User: Which surface of the bacterial twitching motility protein PilT does this nanobody cover?

Target: MSGSAPFLLDTHVVVWAVHEPDRLSTHARALITDVRHELLVSAASAWELATKSRVGKLPGGELLVATFEQQVAALGATLVDITPQDAILAGGFAWSHRDPFDRMLAAQALTRSGVLVTADPALTALAAVPTVW

Starting binder: QWQLVESGGGLVQAGGSLRLSCTASGRDVSDSNAGWYRQTAGNEREWVAFILPSGFTIYADSVKGRFTISRDNAKNTVYLQMNSLKPEDTAVYYCARILVSLANAVLYIYWGQGTPVTVSS

Expert: It covers a largely nonpolar surface comprising the target's N-terminal stretch through F7, a helical patch around Q85, I88, L89 and L110, nearby F93 and V115, and the loop from A127 to V132. All structures and binding changes here come from computation, not experiment. Numbering is sequential along each chain and follows no antibody scheme. Each candidate makes replacements in the incumbent, the best binder so far.

User: Binder G55 grazes target S2 and G3, while L99 has no stable contact. Does G55K with L99Y count as a gain in binding?

Expert: Yes, it is predicted to gain binding and becomes the incumbent. Neither new residue adds contacts, though binder L102 trades target Q85 for T111. The contacts do not clearly explain the gain.

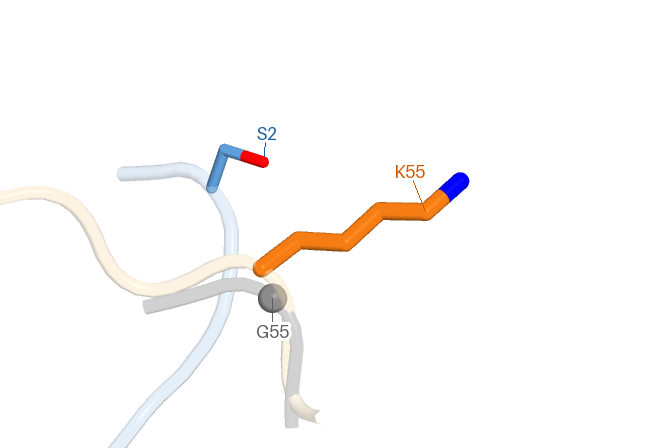
G55K beside target S2, with the old side chain gray, the new one orange and the target blue. The close-ups each come from a single predicted structure, whose polar contacts are dashed; the text counts only contacts that most of the models share.

User: Binder S54 hydrogen-bonds to the target's S4 backbone, and L107 rests against target F93, L110 and A128. Is S54R with L107K worse than the incumbent?

Expert: Yes, it is predicted to be far worse, with no reliable binding pose. Losing the hydrogen bond or placing a charge in a nonpolar patch could be responsible.

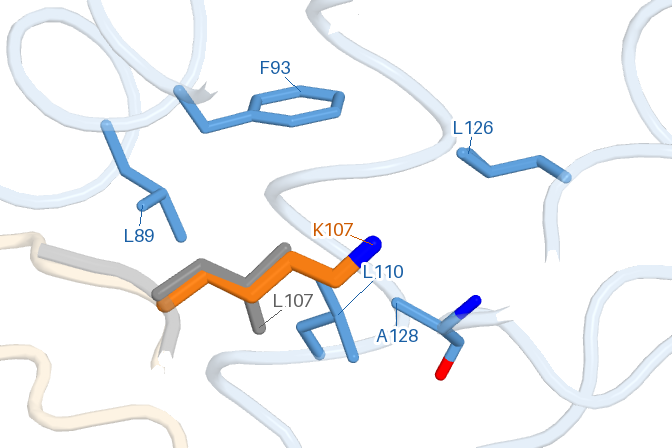
L107K overlaid on the earlier pose, near target F93, L110 and A128.

User: Binder F50 touches target V129 and P130. Does F50M make a better or a worse binder?

Expert: A better one, by prediction, so M50 is carried forward. It keeps only the contact with target P130. Flexible methionine may fit this loop more comfortably than a rigid ring.

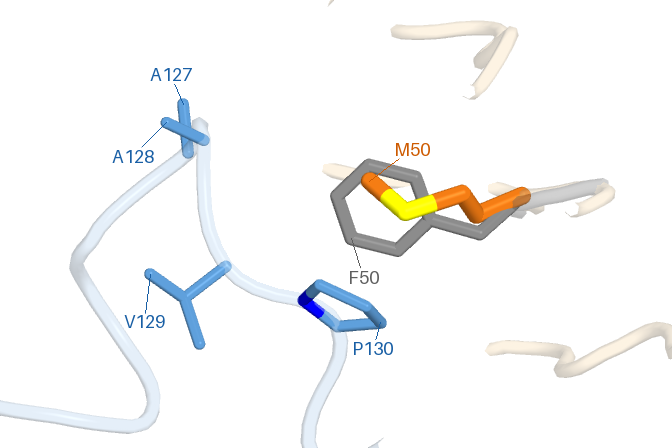
F50M beside target V129 and P130.

User: Binder V100 meets target L89 and L110. What's the binding outcome of V100F?

Expert: A large predicted reduction. F100 keeps both contacts and adds target T111, while target Q85 switches from binder A105 to L102. The bulky ring may displace the binder's CDR3 loop.

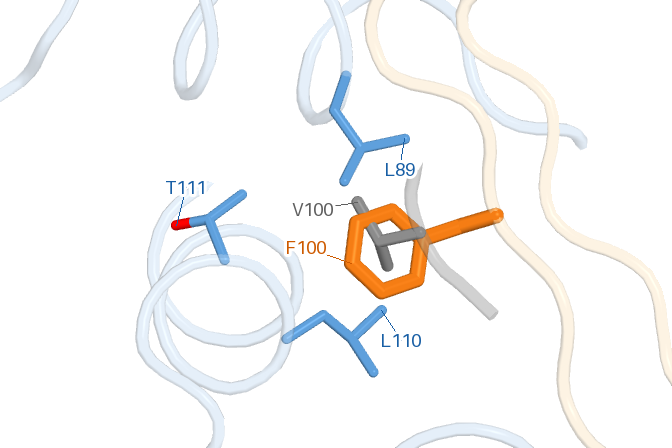
V100F among target L89, L110 and T111.

User: Binder N33 skims target L110, A128 and P130. In CDR3, I98 touches target A128, L102 target T111, and L107 target F93, L110 and A128. Is combining N33S, I98T, L102F and L107Y an improvement or a regression?

Expert: A large computed regression, leaving no dependable pose. The aromatic rings may crowd the interface, but no single replacement can be blamed.

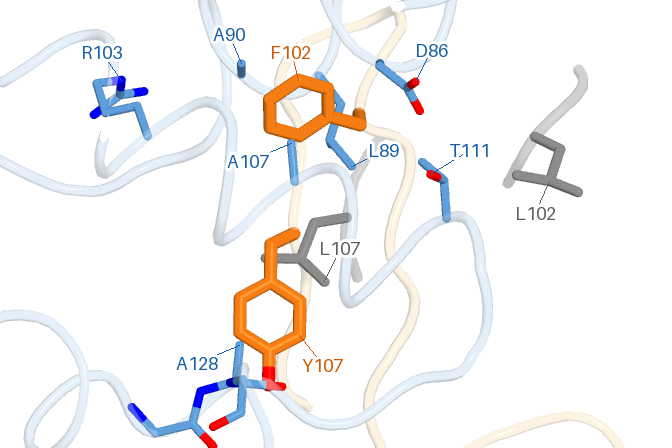
L107Y and L102F overlaid on the earlier pose, near target L89, T111 and A128.

User: Binder K55 only brushes target S2 and G3. Should K55Q be considered a gain?

Expert: No, predicted binding is neutral, and K55 stays. Glutamine brushes the same residues, suggesting that positive charge matters little here.

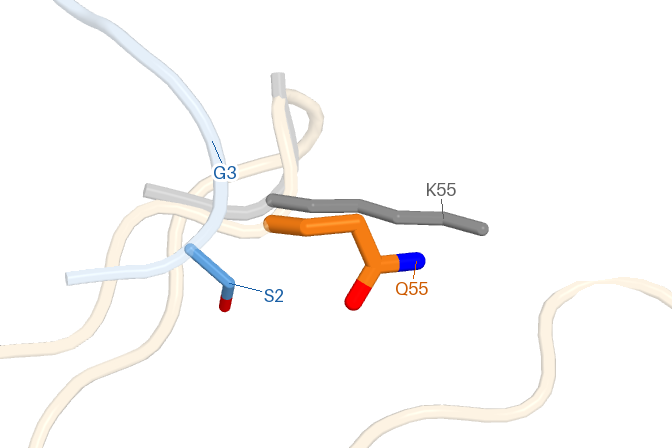
K55Q beside target S2 and G3.

User: Binder L52 touches target P130, S54 bonds to target S4, L102 meets target T111, and L107 covers the target's F93 patch. Is a candidate with L52D, S54R, L102R and L107F worse?

Expert: Yes, it is modelled as far worse and cannot be placed with confidence. Three new charges probably suit this nonpolar surface poorly, since burying them means shedding water.

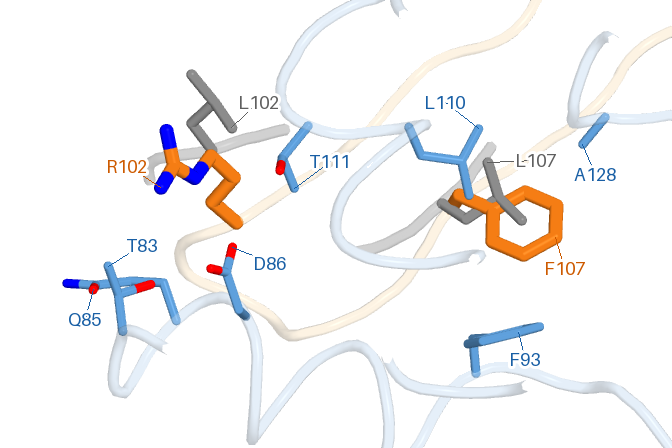
L107F and L102R near target Q85, F93, L110 and T111.

User: Binder M50 contacts target P130, and K55 grazes target S2 and G3. Does reverting both, with M50F and K55G, give a better or a worse binder?

Expert: A worse one, in the prediction. F50 regains target V129, and G55 still makes only slight contact. This agrees with the earlier preference for methionine, although glycine may contribute.

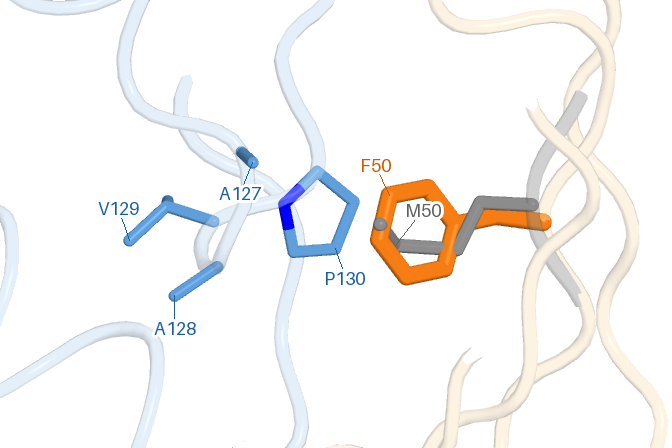
M50F beside target V129 and P130.

User: Binder S54 hydrogen-bonds to the target's S4 backbone. What's the outcome of S54L alone?

Expert: A large reduction in predicted binding, with no trustworthy pose. Leucine is bigger and lacks a hydroxyl, so this site probably needs a small side chain that can hydrogen-bond.

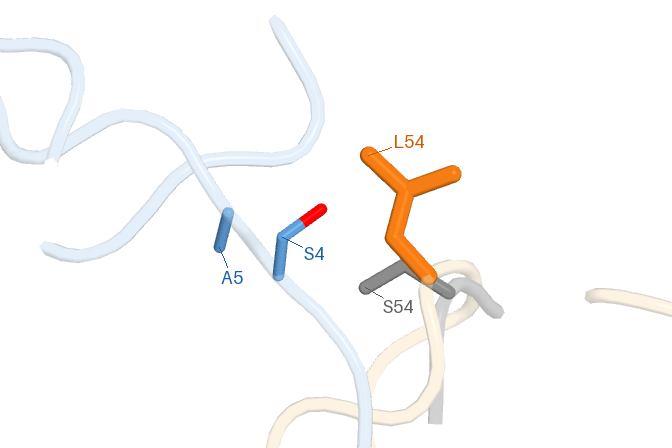
S54L overlaid on the earlier pose, beside target S4 and A5.

User: Binder A105 sits against target Q85 and I88. Is A105K an improvement or a regression?

Expert: A severe predicted regression, and the binder's placement becomes uncertain. Alanine probably lies too close to the target helix to leave room for a long, charged side chain.

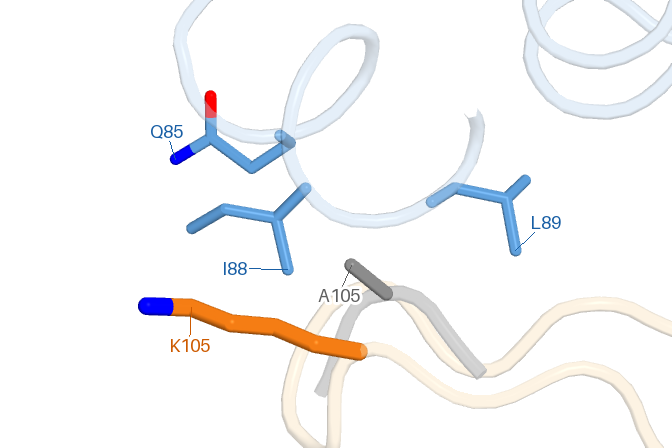
A105K beside target Q85, I88 and L89.

User: Binder M50 touches target P130, while F56 spans target G3, S4, A5, F7 and V115. Does M50I with F56V gain binding?

Expert: No, it is expected to lose a great deal. I50 keeps its contact, but V56 reaches only target S4 and A5, and binder V100 loses target L89. The missing ring is a plausible cause, though not an isolated one.

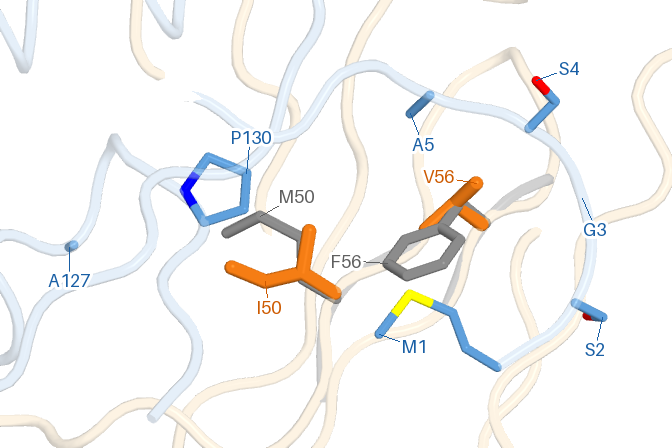
F56V and M50I with target G3, S4, A5 and P130.

User: Binder N33 skims target L110, A128 and P130, and I58 contacts target V115, P130 and V132. Binder I98 meets target A128, and L107 the target's F93 patch. Is combining N33W, I58M, I98V and L107V worse than the incumbent?

Expert: Yes, far worse by prediction. W33 gains a hydrogen bond to the target's A128 backbone, but binder Y37 loses its bond to target A127. Binder L52 and M58 lose target P130, and V107 trades target A128 for L89. Together, the replacements may unseat the binder from the target loop.

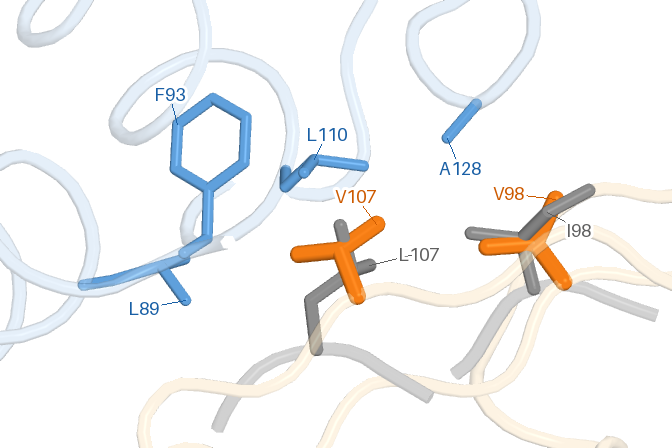
L107V and I98V with target L89, F93, L110 and A128.

User: Binder M50 rests on target P130, and A105 on target Q85 and I88. Do M50F and A105L make the binder better or worse?

Expert: Much worse, as modelled. F50 adds target V129 and L105 keeps alanine's partners, but binder V100 loses target L89. Leucine may wedge CDR3 away from the helix, compounding the less favored phenylalanine.

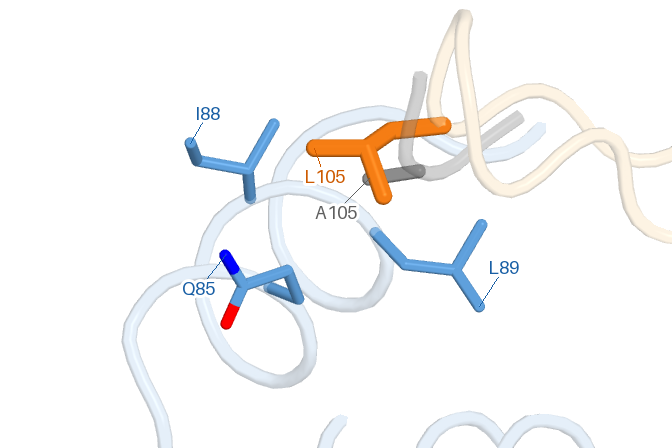
A105L beside target Q85, I88 and L89.

User: Binder V29 and P53 lack stable contacts, V106 grazes target L89, and I109 touches target A128. What's the outcome of V29I, P53K, V106L and I109M?

Expert: A predicted improvement, and all four enter the incumbent. M109 reaches both target A127 and A128. K53 brushes target S113, L106 still grazes target L89, I29 has no stable contact, and binder V100 loses target L89. Methionine's reach may help, but this candidate cannot assign the credit.

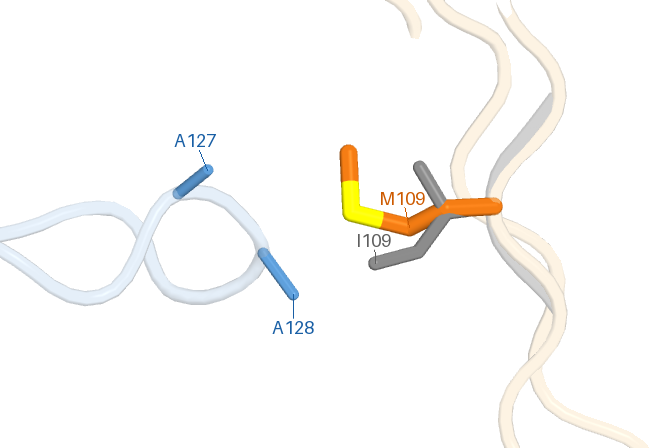
I109M beside target A127 and A128.

User: Binder A105 now touches target Q85, I88 and L89, and binder L106 skims target L89. Is A105M with L106Y an improvement or a regression?

Expert: A large predicted regression. Both positions keep their partners, but binder L102 loses target T111. The added bulk may shift CDR3.

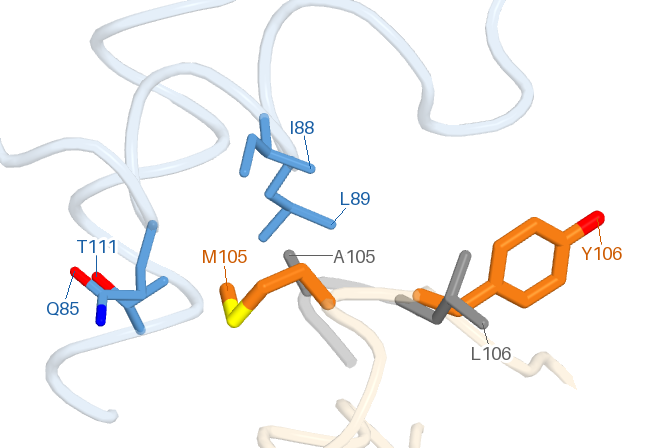
A105M and L106Y near target Q85, I88, L89 and T111.

User: Binder S54, K55 and F56 line the target's N-terminal stretch, with F56 also reaching target V115, and I98 touches target A128. Do S54Y, K55A, F56L and I98M gain binding?

Expert: No, computed binding falls sharply, and no convincing pose emerges. Removing both the serine and the F56 ring may release the target's N-terminus, though the effects cannot be separated.

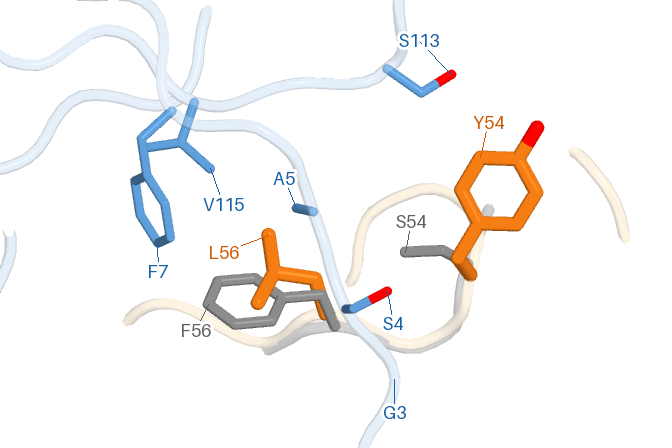
F56L and S54Y overlaid on the earlier pose, near target S4, A5, F7 and V115.

User: Binder M50 and L52 share target P130, V100 meets target L110, and A105 faces target Q85, I88 and L89. Is a candidate with M50W, L52M, V100L and A105M worse?

Expert: Yes, it is predicted to be far worse. M52 adds target G114 and V115, and L100 adds target L89 and T111. However, binder I58, L102 and L107 lose target P130, T111 and A128, respectively. Larger side chains may prop the surfaces apart.

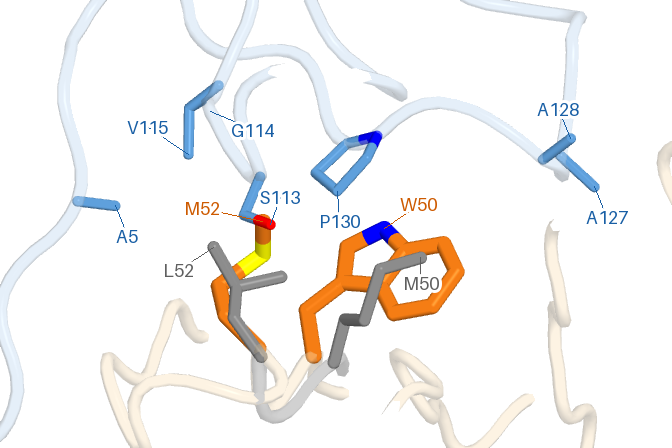
L52M and M50W near target G114, V115 and P130.

User: Binder M109 lies against target A127 and A128. Does M109L make a better or a worse binder?

Expert: A worse one, by prediction, so M109 stays. Leucine holds no stable contact, and binder I58 loses target V115. Methionine's longer, unbranched chain probably reaches the loop more easily.

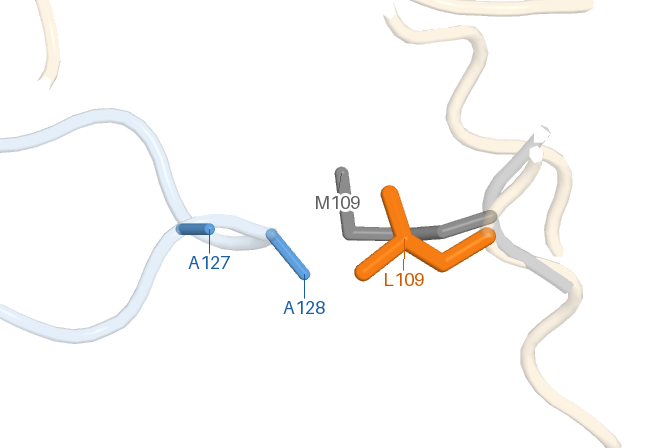
M109L beside target A127 and A128.

User: Which design is best overall?

Expert: The incumbent carrying V29I, F50M, P53K, G55K, L99Y, V106L and I109M. It is predicted to bind far better than the start, with a confidently modelled interface.

Final binder: QWQLVESGGGLVQAGGSLRLSCTASGRDISDSNAGWYRQTAGNEREWVAMILKSKFTIYADSVKGRFTISRDNAKNTVYLQMNSLKPEDTAVYYCARIYVSLANALLYMYWGQGTPVTVSS

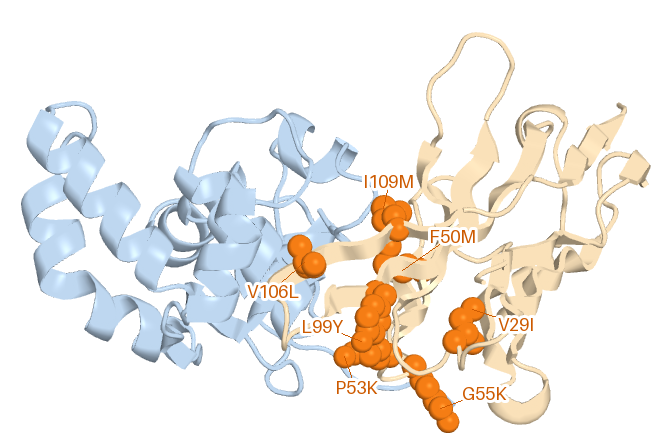
The final complex, with the target pale blue, the binder pale orange and the replaced side chains as orange spheres.

User: What does this target want from a binder?

Expert: The predictions favor closely fitted nonpolar side chains, plus hydrogen bonds from binder S54 and Y37 to the target backbone at S4 and A127. At the target's N-terminus, they favor the binder's small, polar S54 and aromatic F56. Along the target loop around P130, they favor flexible methionines at binder positions 50 and 109, alongside aliphatic L52, I58 and I98. Against the target's helices and F93, they favor compact V100 and A105 with leucines at 102 and 107.

They disfavor enlarging binder positions 54, 100 or 105 and putting charge into the packed interface, although lysine is tolerated at the rim positions 53 and 55. Preferences seen only in combined replacements, including those at 56, 102 and 107, are less certain. Extra contacts are no guarantee of better predicted binding, especially when neighboring residues lose theirs.